# Design review: a minibinder for a RelE/ParE family toxin

The target is a type II toxin-antitoxin system RelE/ParE family toxin from Phyllobacteriaceae: MKLAVIFTDQAIRDLDAIEAFIAVDNPVRAVSYALEIVDACMKLGEMPELGRRRDELGQGRRSFSFRRRQTIIYRSLTDRVTVVRIYSTGRDVLRDDQGDNN

The starting design is an 86-residue minibinder: MFANFLIKLASLAQNPDEASEDEEFDLVKALRSLNKIFTAEEIEEIKKTIMNALEKYANPEFKELRKEIKEEFEKIIEEAKKREKQ

In silico complex, binder last:
């Protein structure tokens, strides 16, 4: 009953950026936090409908909030979950919405 | 840093058969980069985090991989300690 979870290149880069930001002050926490995000993404393969529908961000996309600090954007297909982006809450989320409109 | 390594680790939990190829080599390369960036003490703490995560995934196919990762951590930590004494 588990769908495979695939990360796009952009989602991987998003996660690397989050990890790098934390690693400036706390490299050990950067690793553990990134792993928590990955674990949350893997759970979307078990419950692909957990996130809210967000078709305005792209056809078939959903969002899932991780600790109110990250917004995981993913698509749920018949045989897989594809993690498309991982945004940090606040500046990144607001900028993406307004940047797309601007 | 470690996003690719962590994603590959979690993907192995889903598709263990694919882990039997060159995935072990890729994981070793990722672990060896720790030696160039972090102190032995920091690598010890990272080891604790990753080993705990492997237990949480509780995938039976991870038993052998967990042993190999632990052994590789121990080698890398020893190498880091030697470098720090030079």
């Amino acid at each position: 009953m588990k769908l495979a979870v695939i990360f796009t290149d952009q989602a991987i880069r998003d996660l690397d950026a989050i990890e790098a930001f934390i690693a400036v002050d706390n490299p050990v926490r950067a690793v553990s936090y990134a792993l928590e995000i990955v674990d949350a993404c893997m759970k979307l393969g078990e419950m692909p409908e957990l996130g809210r529908r967000r078709d305005e961000l792209g056809q078939g996309r959903r969002s899932f909030s991780f600790r109110r600090r990250q917004t995981i954007i993913y698509r749920s297909l018949t045989d897989r979950v594809t993690v498309v982006r991982i945004y940090s809450t606040g500046r990144d989320v607001l900028r993406d919405d307004q940047g797309d409109n601007n | 840093m470690f996003a690719n390594f962590l994603i590959k680790l979690a993907s192995l939990a889903q598709n263990p058969d694919e882990a039997s190829e060159d995935e072990e080599f890729d994981l070793v390369k990722a672990l060896r980069s720790l030696n160039k960036i972090f102190t032995a003490e920091e690598i010890e703490e990272i080891k604790k985090t990753i080993m705990n995560a492997l237990e949480k995934y509780a995938n039976p196919e991870f038993k052998e991989l967990r042993k190999e990762i632990k052994e590789e951590f121990e080698k890398i930590i020893e190498e880091a300690k030697k470098r720090e004494k030079q």

The site on the target is mostly helical. Its hydrophobic surface runs from P27 and V28, through V31, A34, L35 and L15, to I12, F7, V38 and M42. The acidic D16, E19 and D39 border it, as does the strand from A4 to F7. The binder meets it with its N-terminus, helix 1, helix 3 and the loop residue F38. All structures and binding effects described here are computed predictions, not measurements.

1. The first mutant combines A3Y and E45Q. Binder A3, in helix 1, rests against target L15 and D16 and makes backbone hydrogen bonds to D16 and E19. Binder E45, in helix 3, lies against target V28. Predicted binding is much weaker than for the starting design, and the mutant cannot be placed reliably on the target. Tyrosine may be too large for the space at position 3, though the two mutations are not tested separately.

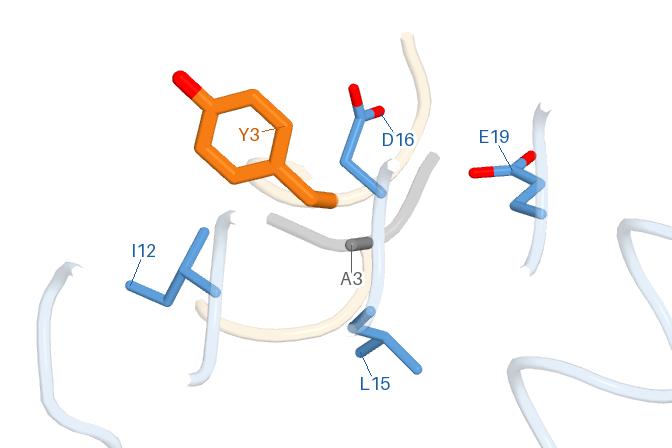
A3Y near target I12, L15, D16 and E19, with the old side chain gray, the new one orange and target residues blue. These views use one predicted model apiece and draw its polar contacts as dashes; only those that persist from model to model count as bonds in the text.

2. I46L changes a helix 3 residue that contacts target V28 and V31. Predicted affinity is essentially unchanged, so the starting design stays. Leucine reaches the same two valines, suggesting that either aliphatic shape fits. Elsewhere, binder Q14 gains contact with target M42, and binder A3 loses its hydrogen bond to target D16.

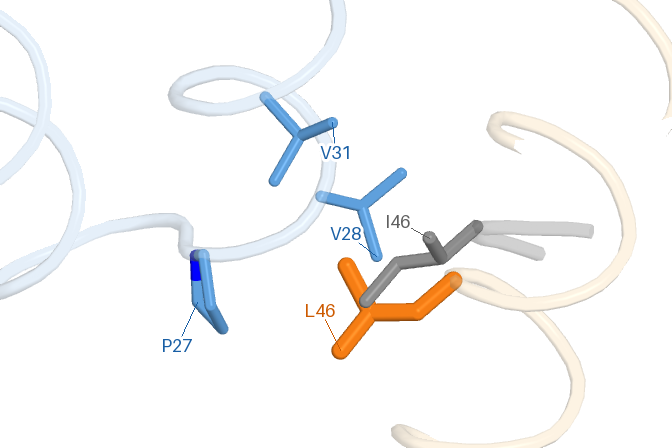
I46L beside target P27, V28 and V31.

3. T49Q and A53H alter helix 3, where T49 touches target S32 and A53 touches target L35. The pair makes little difference to predicted binding and is not kept. Q49 only grazes target V28 and S32, while H53 retains L35 and adds a hydrogen bond to target D39. The new bond may be offset by looser packing at position 49, or may gain little over bonding to water.

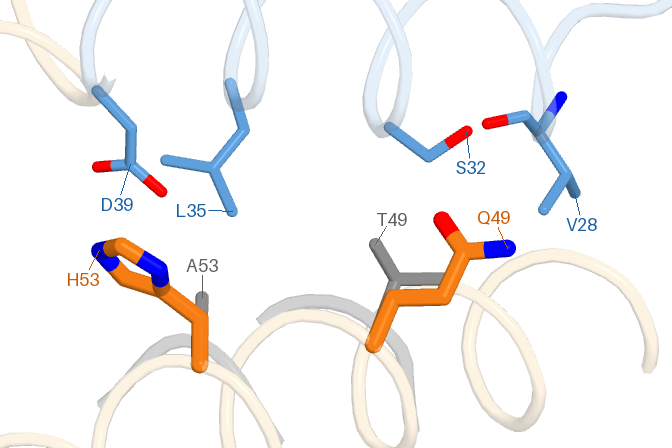
T49Q and A53H with target V28, S32, L35 and D39.

4. E42Q removes a charge from a helix 3 residue at the fringe of target P27 and V28. Predicted affinity holds about level, and E42 stays. Glutamine brushes only V28, so the charge probably matters little at this edge.

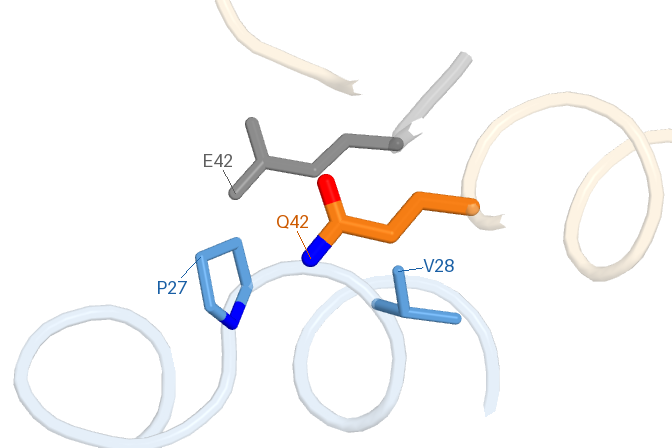
E42Q next to target P27 and V28.

5. This mutant pairs M1G with K56P. The backbone of binder M1 hydrogen-bonds to target D16, while K56, in helix 3, has no consistent partner. Predicted binding is about the same, and the pair is set aside. G1 makes only faint contact with D16, while binder N4 and Q14 gain contacts with target I12 and M42, respectively. Proline tends to disrupt helices, so the level result could hide opposing effects.

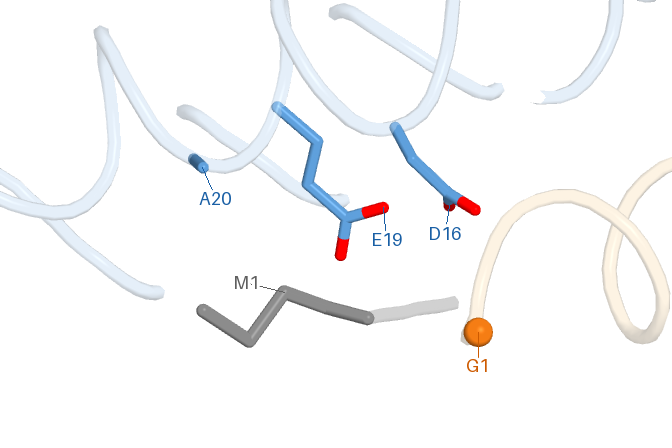
M1G near target D16, E19 and A20.

6. L6A shortens a helix 1 side chain that sits against target A34 and L35. Predicted affinity falls, and no dependable bound arrangement emerges. Alanine probably leaves a gap where leucine covers the target's hydrophobic surface. L6 is retained.

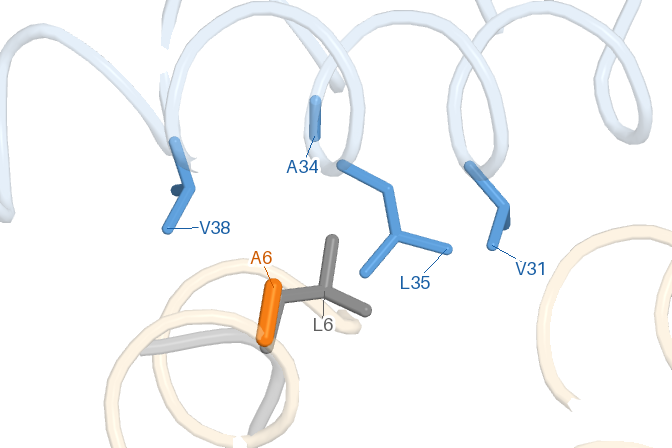
L6A facing target V31, A34, L35 and V38.

7. S11N and I50W change two lightly engaged residues: S11 in helix 1 grazes target M42, and I50 in helix 3 grazes target V31. Predicted binding is weaker, so the starting design remains the best design so far. The mutant's position on the target is uncertain. Tryptophan may crowd the interface or the binder's own helices, but asparagine, a poor helix former, could also contribute.

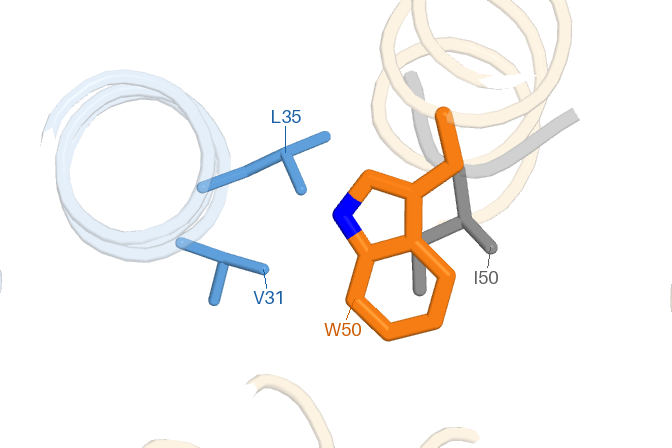
I50W alongside target V31 and L35.

8. I7V trims a helix 1 residue touching target F7 and L15, and E45F replaces the glutamate against target V28. Predicted affinity rises, making this the best design so far. V7 contacts target F7 and I12, and F45 lies on V28. Binder F38 also gains V28, and binder Q14 and Y57 gain target M42, although the N-terminal region loses some contact with target D16 and E19. A phenyl ring plausibly suits valine better than a carboxylate does, but neither mutation can take the credit alone.

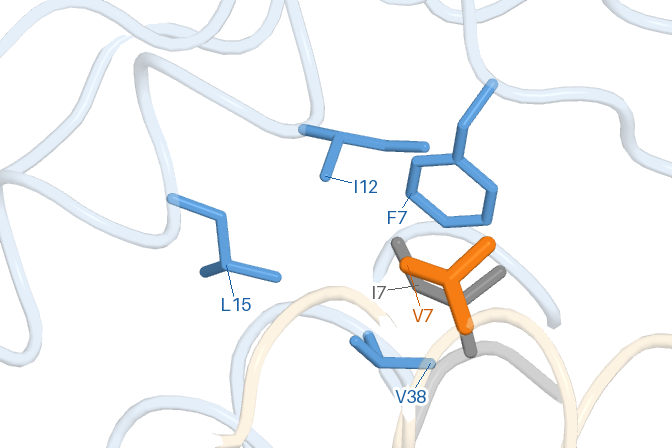
I7V among target F7, I12, L15 and V38.

9. F2M and A3L are added to that design. Binder F2 touches target V31, A3 touches target L15 and D16, and both make backbone hydrogen bonds to target E19. Predicted affinity falls steeply, and both mutations are dropped. There is no trustworthy model of the complex. As in mutant 1, a larger residue at position 3 may not fit, though losing the F2 ring could be just as costly.

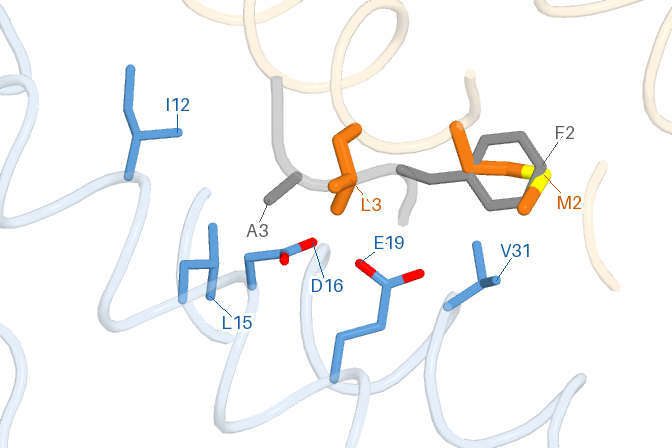
A3L and F2M laid onto the earlier design's pose, with target I12, L15, D16, E19 and V31.

10. Q14M and E42L make two polar positions hydrophobic. Q14, in helix 1, hydrogen-bonds to the backbone of target V5 and touches M42, while binder E42 now rests on target V28. The result is far weaker predicted binding, with no reliable placement, and the pair is discarded. Methionine cannot replace glutamine's hydrogen bond to the target strand, which is a plausible cause, although E42L may share the blame.

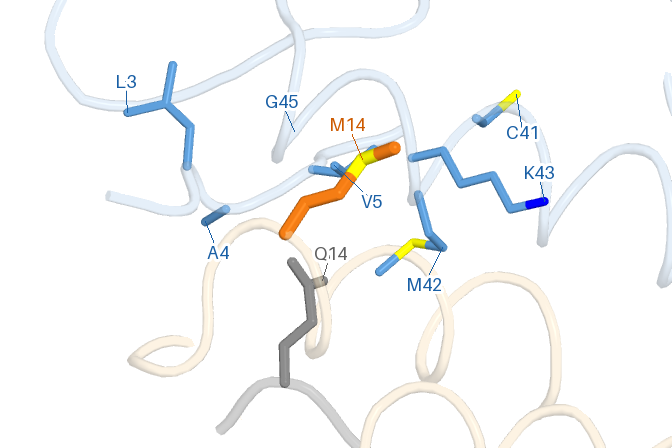
Q14M laid onto the earlier design's pose, with target residues including A4, V5 and M42.

11. A10G removes the methyl group that helix 1 sets against target M42. Predicted binding is weaker, and alanine stays. Glycine scarcely reaches M42, and its flexibility probably makes the helix less stable as well.

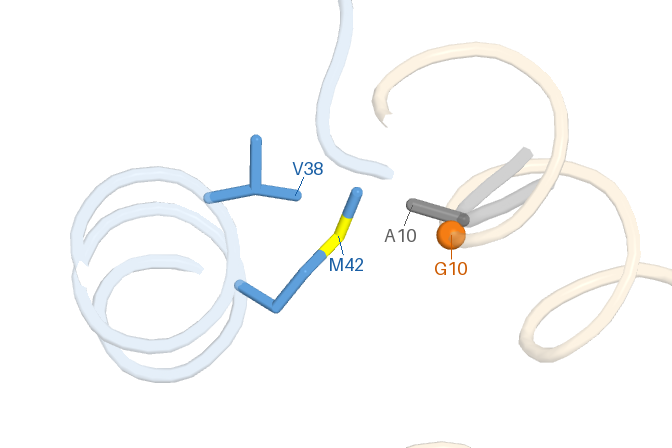
A10G opposite target V38 and M42.

12. M1G is now tried alone, in a design where the M1 backbone hydrogen-bonds to target D16 and E19. Predicted binding is stronger, and G1 joins V7 and F45 in the best design so far. Glycine only brushes the two acidic residues, but binder F38 gains target V31 and binder T49 gains target L35. A smaller terminus may let the rest of the binder settle closer. The level result in mutant 5 could reflect K56P or the different background.

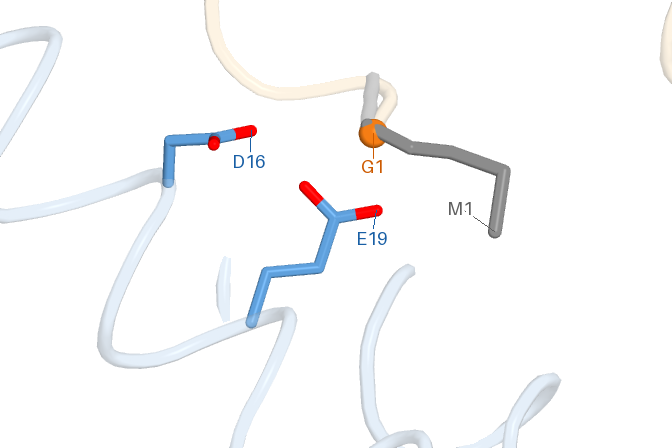
M1G beside target D16 and E19.

13. F2L replaces the ring that contacts target V31, at a residue whose backbone bonds to target E19. Predicted affinity falls sharply, so F2 stays. Leucine keeps both interactions, but binder F38 loses target V31. The contacts explain little of so large a drop, though the ring may help to organize packing around that valine.

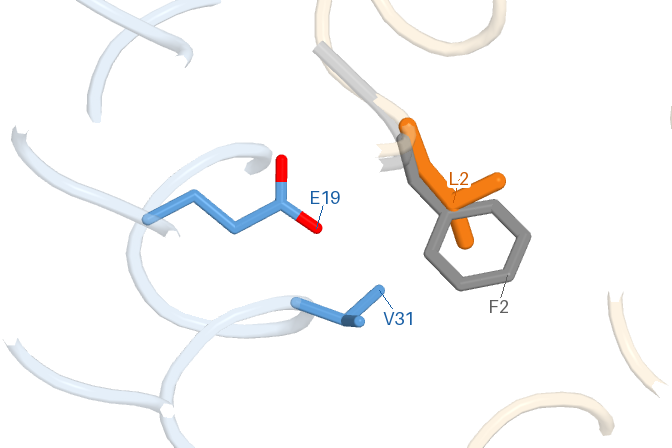
F2L with target E19 and V31.

14. F38W enlarges the loop residue covering target P27, V28 and V31, and A53I enlarges the helix 3 residue on target L35. Predicted binding is much weaker, and neither is kept. Both new side chains retain their partners, and binder A3 even regains its backbone bond to target D16, so the contacts do not account for the loss. The added bulk may strain an already close fit, although position 53 accepts histidine in mutant 3.

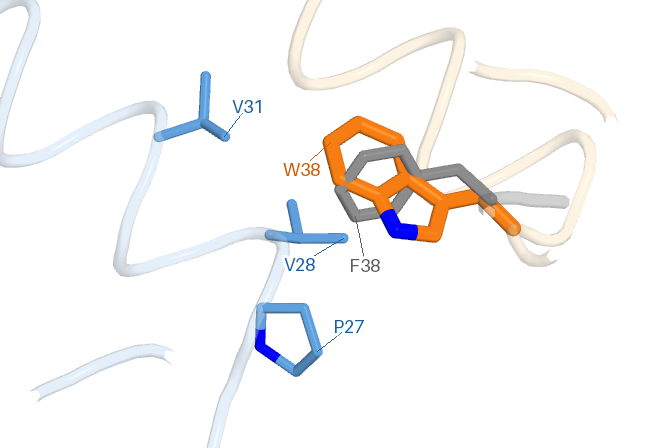
F38W over target P27, V28 and V31.

15. S11Q comes together with I46L. At this stage binder S11 has no persistent target contact, and I46 only skims target V28 and V31. Predicted affinity rises substantially, and both mutations enter the best design so far. L46 sits against V31, while Q11 lightly touches target V5, I6 and F7. Because I46L alone is neutral in mutant 2, glutamine's reach toward the strand and its helix preference are plausible contributors. However, leucine may fit differently now that F45 is its neighbour, so the credit stays with the pair.

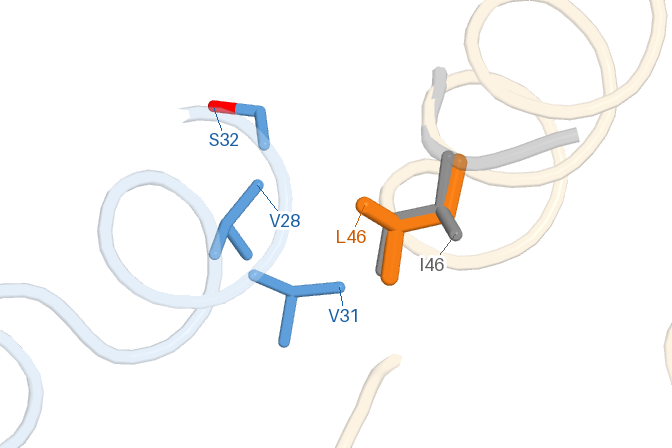
I46L near target V28, V31 and S32.

16. A3S and V7S put hydroxyl groups into helix 1, where A3 touches target L15 and D16 and V7 touches target F7 and I12. Predicted binding is weaker, and the serines are not carried forward. S3 adds hydrogen bonds to target E19 and to the backbone of L15 and D16, while S7 keeps F7 but loses I12. The new bonds probably do not repay the lost hydrophobic contact and the cost of taking polar groups out of water.

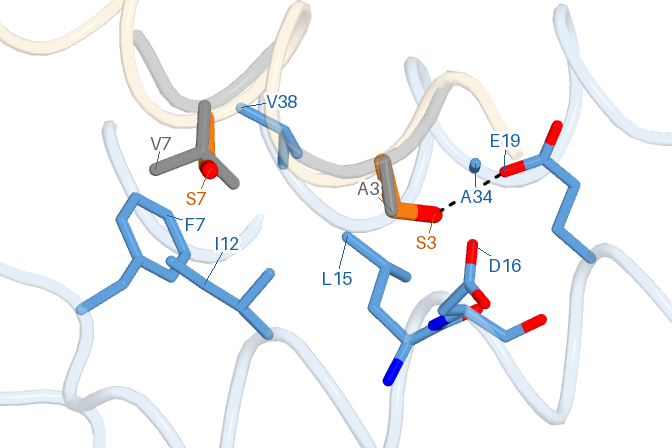
A3S and V7S with target residues including F7, I12, L15, D16 and E19.

17. A10L enlarges the alanine that rests on target M42. There is a large fall in predicted affinity, and A10 is retained. Leucine loses M42 and only grazes target V38. Binder L6 shifts from target A34 to V38, and binder A53 loses target L35, suggesting that the larger side chain displaces the binder. Together with A10G, this points to a space about the size of a methyl group.

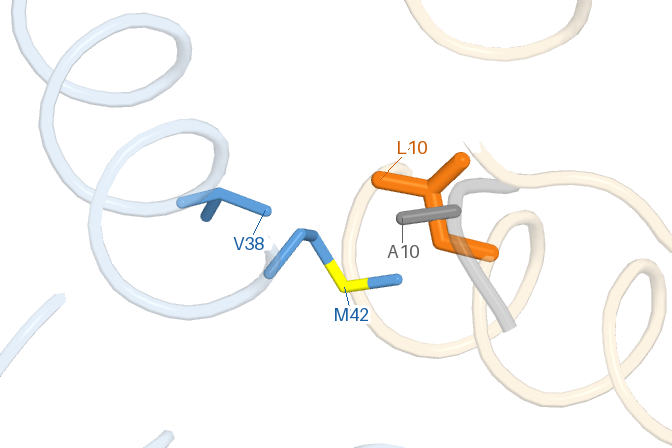
A10L facing target V38 and M42.

18. F2I and N4Y change the N-terminal region, where F2 contacts target V31 and bonds through its backbone to E19, and N4 just reaches target I12. Predicted binding is far weaker, and the pair is rejected. I2 touches E19 and V31 but lacks the hydrogen bond, and Y4 still only brushes I12. Binder F38 loses target V31, as it does with F2L, which suggests a role for the F2 ring without excluding a cost from N4Y.

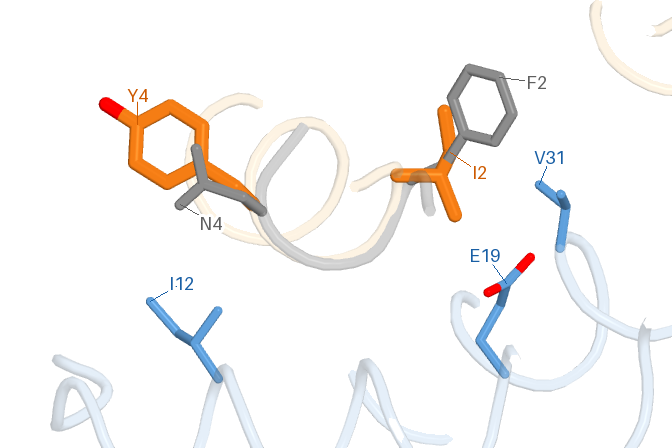
F2I and N4Y with target I12, E19 and V31.

The best design overall is mutant 15, which carries M1G, I7V, S11Q, E45F and I46L. Its predicted binding is much stronger than that of the starting design, and its interface is modelled with confidence.

Its sequence is: GFANFLVKLAQLAQNPDEASEDEEFDLVKALRSLNKIFTAEEIEFLKKTIMNALEKYANPEFKELRKEIKEEFEKIIEEAKKREKQ

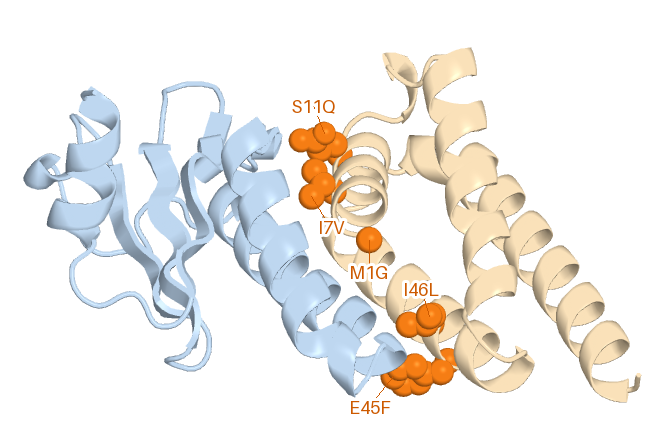
The whole final complex, with the target pale blue, the binder pale orange and side chains that differ from the start as orange spheres.

For this target, the predictions favor a closely fitted hydrophobic face with polar contacts at its edges. At the binder's N-terminus, they favor glycine at position 1, phenylalanine at 2 against target V31, and alanine at 3 against target L15 and D16, with the backbone of residues 2 and 3 bonded to target E19. Helix 1 does best with leucine at 6 on target A34 and L35, an aliphatic residue at 7 on F7 and I12, and alanine at 10 on M42. Glutamines at 11 and 14 face the target strand, with Q14 bonding to its backbone. Single mutations support the choices at 1, 2, 6 and 10, while the others rest on paired changes.

On the other side of the interface, the favored design covers target P27, V28 and V31 with the hydrophobic F38, F45 and L46, flanked by E42. Binder T49, I50 and A53 surround target L35, and target D39 takes a salt bridge from binder K56 and a hydrogen bond from Y57. The predictions argue against replacing F2 with an aliphatic residue, shortening L6, or making A10 larger or smaller. With less certainty, they also disfavor bulk at position 3, tryptophan at 38 or 50, serines at 3 and 7, and loss of the Q14 hydrogen bond.